User: The target is a DUF4332 domain-containing protein.

Target sequence: MVENYHIDLKKFPLEKFKGEIWDSNPLPSRKMLKDHLDERFKILKENKVDNLQDLASLLKNPKKAREFAEKSGLPEDYLLILRREVNSYTPNPVNLDKFPGVEEGTLIELKSAGIKNSLHLFKRVKTLDDREKLANELGIDEGDLLELTKLTDLVRIKWVGPVFARIFLDSETDTSQKVSEADAKTFYQKLVDINSKKHYTKSKFTLSNVELCVKIAGMVPKVIEY

Starting minibinder: YLELRAILGDLEITIIIDTLDNGDSVLNVYSDNNDDDTSKAKSVFFDADDSDQSKVRAFARLLSSFASRAAALRVVDAITKEYGDASFLRQQ

A model of the two together, with the target as the first chain:
Amino acid sequence: MVENYHIDLKKFPLEKFKGEIWDSNPLPSRKMLKDHLDERFKILKENKVDNLQDLASLLKNPKKAREFAEKSGLPEDYLLILRREVNSYTPNPVNLDKFPGVEEGTLIELKSAGIKNSLHLFKRVKTLDDREKLANELGIDEGDLLELTKLTDLVRIKWVGPVFARIFLDSETDTSQKVSEADAKTFYQKLVDINSKKHYTKSKFTLSNVELCVKIAGMVPKVIEY
Amino acid sequence: YLELRAILGDLEITIIIDTLDNGDSVLNVYSDNNDDDTSKAKSVFFDADDSDQSKVRAFARLLSSFASRAAALRVVDAITKEYGDASFLRQQ
């Protein structure tokens, strides 16, 4: 199915999500997610939340979050922040023109065919045959299309945006499968080395950031053939 | 962290600015309407050394993705006047 773009939230147990919050170093605005964590997650479980899909559905908009706050006694501000945390597991598609270093002619041809973001491209590049046919149809270089395919694959990973996808690509740990199999320490050092030479970002990313990317990459559906 | 609420065109938005321990910051903008709209953030990262002017420009560009550039600039101007400059985008 084309819908295999994101991780399957039904297969992400509530206890796993609780553990990730507990083990995290959250942004200051999200630190309250750790407050009363056991008690609050017990209440979620008692209200039939068994996985991230259940939680996403329960909190699908602020009105639903308010209704559940009233029913459960959980604070509304907590539930709004929890909703944002859940939604971060299904990152928005990335516009293809946000990837550094992509050949502009290729982007123009893809745009003319209605292919503007990573989800649009994902639907057309699953197999070797898909990519060959698309490249021939649009008159674009197969190597340039393969590069965009890999960038599209990489931004399906929760913390990977277009700039970090380019850095991952340059590191040759350049597919979600390869990221999931990477040794985080070795991978981290390679990324630091590349960025020190290429200056893609001023971000001071850490080994912990890379460890989280490797871990969550394992849950990204491996549906792109290379 | 700093949390701000604003009206941007027809949208109610929440702006959250998190300052990291190293002085860098992350700005997130959510559209948290009561409809079925998603609250997935649009984000921009600021290095501790980025100028106030570059931060304001990036913020205005981010807000322009939700509404017109004119509406975005009015919100930026209102916030800047409230806080005296782009200091609301500064780290610790």

Reply: All structures and binding changes here are computed predictions, not observations.

User: Were the binder to carry D18->F, L20->I and Y30->W, how would it fare against the start?

Reply: Likely far worse. On strand 2, D18 hydrogen-bonds to target S29 and L20 grazes target L27; on strand 3, Y30 hydrogen-bonds to target R30. This candidate cannot be placed reliably, perhaps because it loses the carboxylate and hydroxyl.

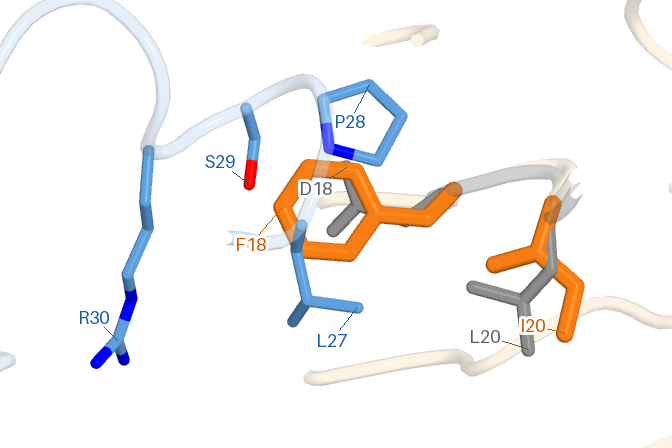
D18->F and L20->I overlaid on the earlier pose, old side chains gray and new orange, with target L27, P28, S29 and R30 blue. These views use one predicted model apiece and draw its polar contacts as dashes; the discussion ignores those that don't recur across predictions.

User: Which direction does binding move with R5->K, K40->D and L89->I?

Reply: Sharply upward in the prediction, making this the running best. On strand 4, K40 hydrogen-bonds to target T90, whereas the shorter D40 bonds to target N92. Binder K5 grazes target L80, and loop residue I89 has no stable partner. The binder also shifts, pairing its E12 with target R66 and its T14 with target R84, so the benefit may be distributed.

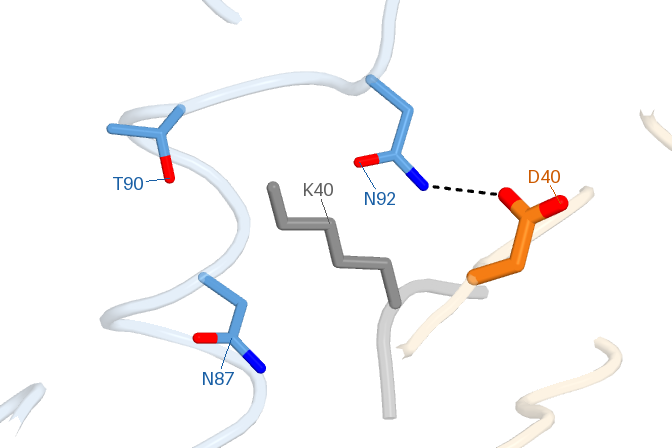
K40->D beside target N87, T90 and N92.

User: With S64->V and R90->Q, does the binder become less sticky?

Reply: Yes, it is predicted to be far less sticky. In helix 1, S64 makes a backbone hydrogen bond to target K98, while loop residue R90 lacks a steady partner. Valine may unsettle the helix, but no dependable pose emerges.

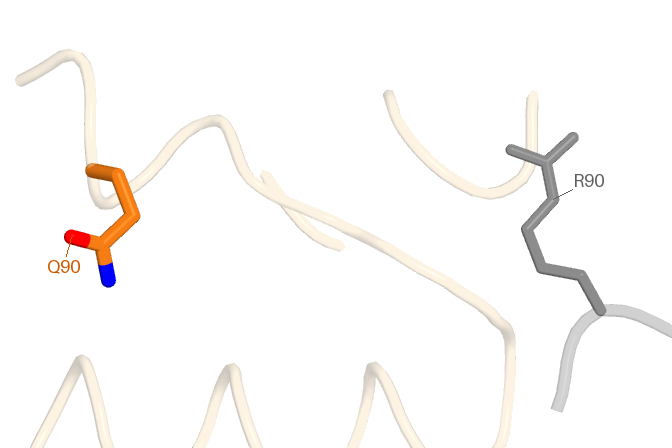
R90->Q overlaid on the earlier pose, with no target residue nearby.

User: True or false: N28->R, Y30->Q and S64->R make a weaker binder.

Reply: True, it is modelled as far weaker, with uncertain placement. Strand 3 loses the Y30 ring that lies against target R84. The added arginines, one replacing N28 near target L27, may also suit this basic surface poorly.

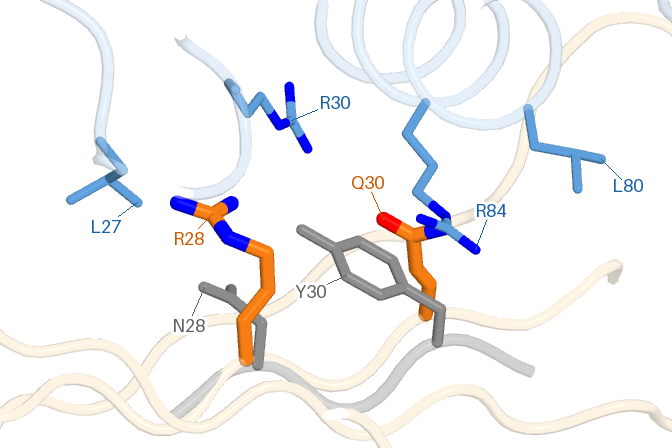
Y30->Q and N28->R overlaid on the earlier pose, near target L27, R30, L80 and R84.

User: Do Y30->W, N33->Q and N34->T enhance binding?

Reply: No, predicted binding falls steeply, and the pose is unresolved. Tryptophan lacks tyrosine's hydroxyl, and the other edits may disturb the loop where binder N34 meets target N61, P62 and K63.

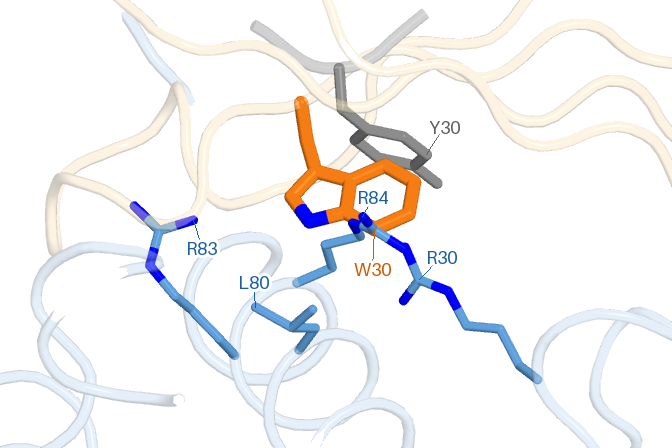
Y30->W overlaid on the earlier pose, near target R30, L80, R83 and R84.

User: How do Y1->F, V44->T and R90->Q alter recognition of the target?

Reply: Predicted recognition is about unchanged, so the running best stays. Binder F1 rests on target P28 and S29 as tyrosine does, suggesting the hydroxyl is dispensable. Binder Q92 gains a backbone bond to target N25, while binder D47 loses its salt bridge to target K204.

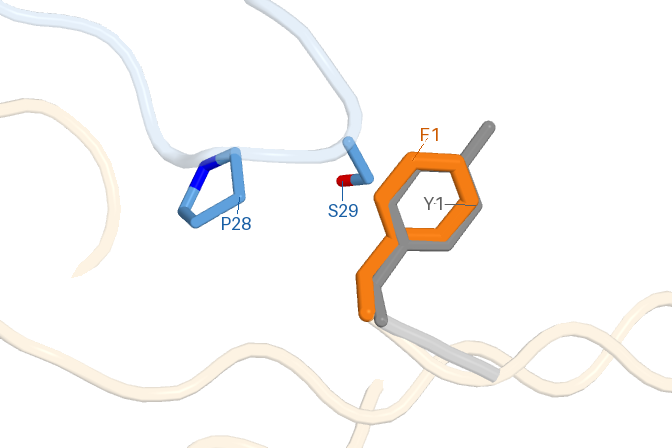
Y1->F beside target P28 and S29.

User: How would a candidate with S31->I, A67->K and R90->Q fare?

Reply: Likely better, and all three carry forward. Binder Q90 now lies against target W159, and binder D77 gains a salt bridge to target K98. Neither I31 on strand 3 nor loop residue K67 steadily touches the target. Since R90->Q also appears in unimproved candidates, it cannot take sole credit.

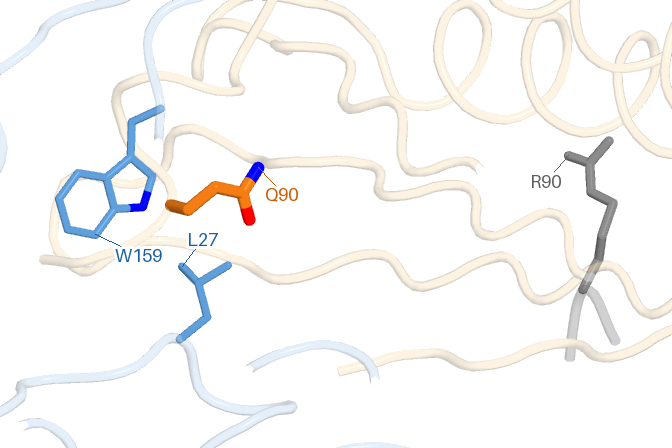
R90->Q near target L27 and W159, with the old binder overlaid on the new pose.

User: Which way does binding move with T19->R, S39->N and F88->M?

Reply: Computed binding stays about flat, so none is kept. In the binder's tail, M88 retains phenylalanine's contacts in the largely hydrophobic pocket around target W159, F164 and F205, plausibly because it too is large and nonpolar. Binder N39 adds contact with target N87, and position 19 still only brushes the target.

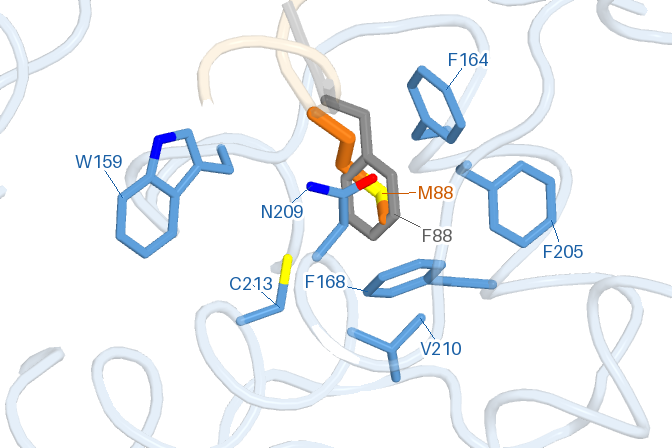
F88->M among target W159, F164, F168, F205, N209, V210 and C213.

User: Is the binder less sticky with E12->I and Q92->H?

Reply: Yes, by prediction. On strand 2, I12 still touches target P62 but cannot form glutamate's salt bridge with target R66, a plausible cost. Terminal H92 preserves the backbone bonds to target N25.

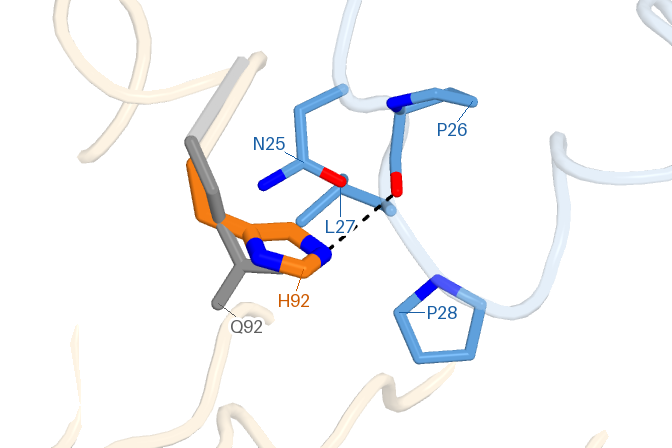
Q92->H beside target N25, P26, L27 and P28.

User: True or false: D18->Q and S39->D weaken binding.

Reply: True, the expected drop is large. Binder Q18 keeps the hydrogen bonds to target S29 but stops packing against it. Binder D39 adds contact with target N87, while neighbouring D40 loses its bond to target N92, possibly because the adjacent acids repel.

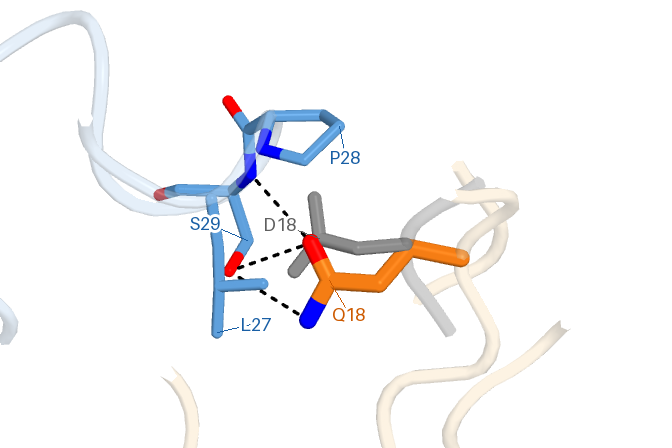
D18->Q beside target L27, P28 and S29.

User: Does a candidate with I16->E, D24->Q and Y30->Q bind more strongly?

Reply: No, modelled binding is greatly reduced. On strand 2, E16 gains salt bridges to target R30 and R84, and on strand 3, Q24 bonds to the backbone of target K202. But binder Q30 loses the bond to target R30, and the binder shifts. New salt bridges apparently need not compensate for a disturbed fit.

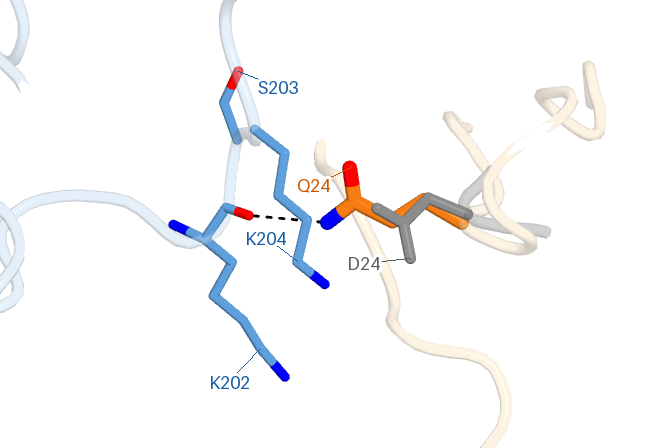
D24->Q beside target K202, S203 and K204.

User: How do Q90->Y and Q91->R change recognition?

Reply: It is predicted to worsen. In the tail, position 90 moves from target W159 to target L27, while position 91 leaves target N209 and L212 for that tryptophan. Binder Q92 loses its backbone pairing with target N25, suggesting the bulkier residues displace the tail.

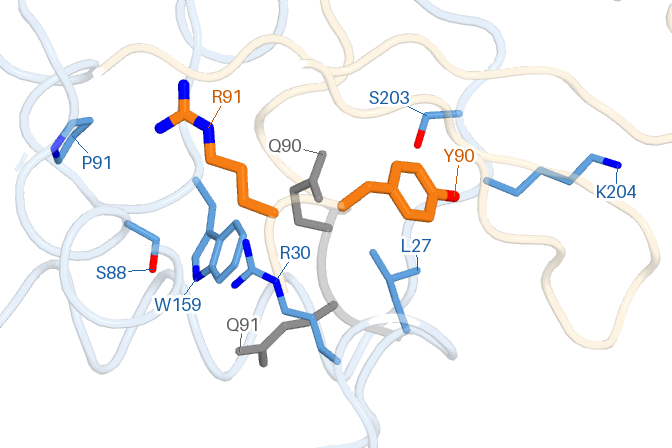
Q90->Y and Q91->R near target L27, W159 and neighbours, with the old binder overlaid on the new pose.

User: Were the binder to carry Y1->E, S39->N and Q90->Y, how would it compare?

Reply: Likely worse than the running best. Without a ring, binder E1 loses contact with target P28. Binder Y90 again leaves target W159, and the tail loses backbone bonds. Either could matter, while N39 on strand 4 again reaches target N87.

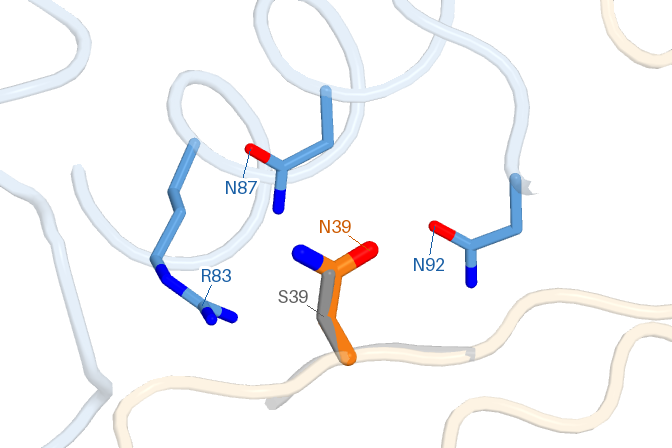
S39->N beside target R83, N87 and N92.

User: Where does binding go with Y1->F and D47->S?

Reply: Upward in the prediction, giving a new running best. Binder F1 keeps its contacts with target P28 and S29, and loop residue S47 brushes target K204, where D47 has no lasting contact. These small differences do not explain the gain.

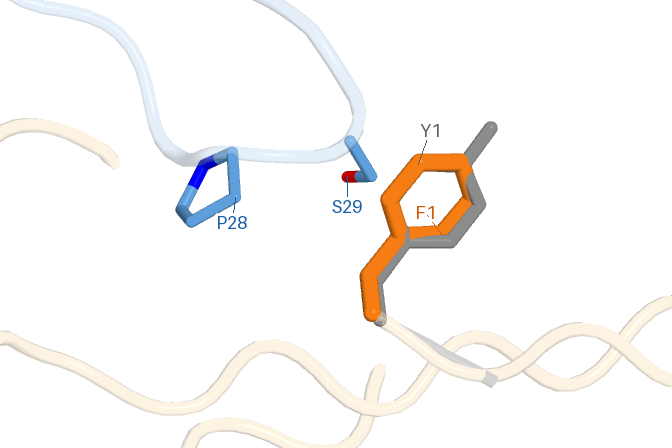
Y1->F beside target P28 and S29.

User: Do L8->D, V44->T and V56->A make it less sticky?

Reply: Yes, it is expected to be less sticky. These positions, in strand 1, strand 4 and helix 1, have no stable target contact before or after. Removing hydrophobic bulk may loosen the binder's own fold.

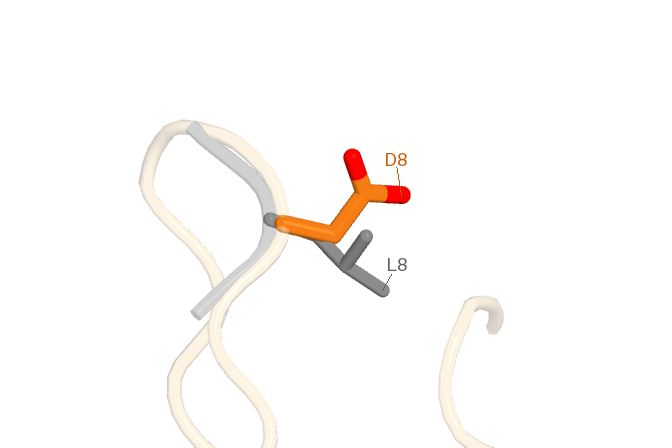
L8->D, with no target residue nearby.

User: True or false: I7->V, D40->H and F88->N make a weaker binder.

Reply: True, computed binding weakens. Small, polar N88 in the tail keeps only target F164 of its pocket contacts, and binder H40 loses the hydrogen bond to target N92. Both may contribute, while V7 on strand 1 loses only a glancing contact with target R66.

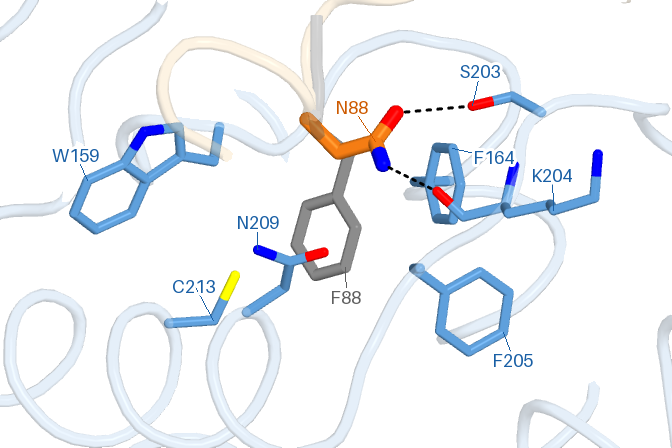
F88->N near target W159, F164, F205 and neighbours.

User: Which design is best overall, and what does this target want?

Reply: The best, predicted to bind far better than the start, carries Y1->F, R5->K, S31->I, K40->D, D47->S, A67->K, L89->I and R90->Q.

Its sequence: FLELKAILGDLEITIIIDTLDNGDSVLNVYIDNNDDDTSDAKSVFFSADDSDQSKVRAFARLLSSFKSRAAALRVVDAITKEYGDASFIQQQ

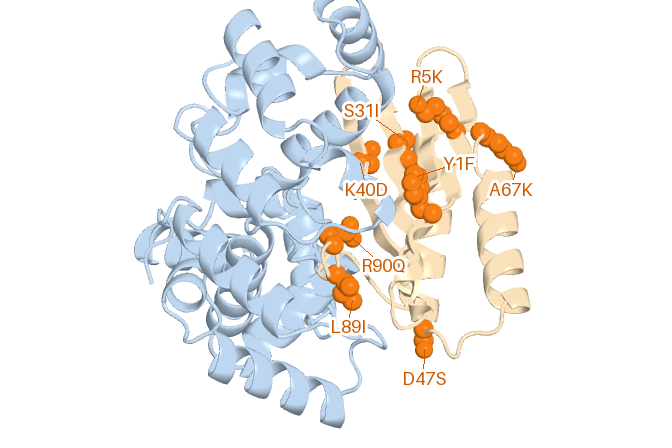
The final complex, target pale blue and binder pale orange, with side chains that differ from the start as orange spheres.

Because the edits come in groups, individual preferences are inferences. On the binder's strands, the predictions favor aspartate at 18 for target S29, tyrosine at 30 for target R30 and R84, glutamate at 12 for target R66, and aspartate at 40 for target N92. The unedited binder acids D32, D37 and D77 pair with target R83, K60 and K98.

At the binder's ends, they favor an aromatic ring at 1 against target P28, a large nonpolar side chain at 88 in the aromatic pocket, and glutamines at 90 and 91. They disfavor replacing binder D18 or Y30, putting a small polar residue at 88, adding bulk at 90 and 91, and stripping hydrophobic residues that may support the fold.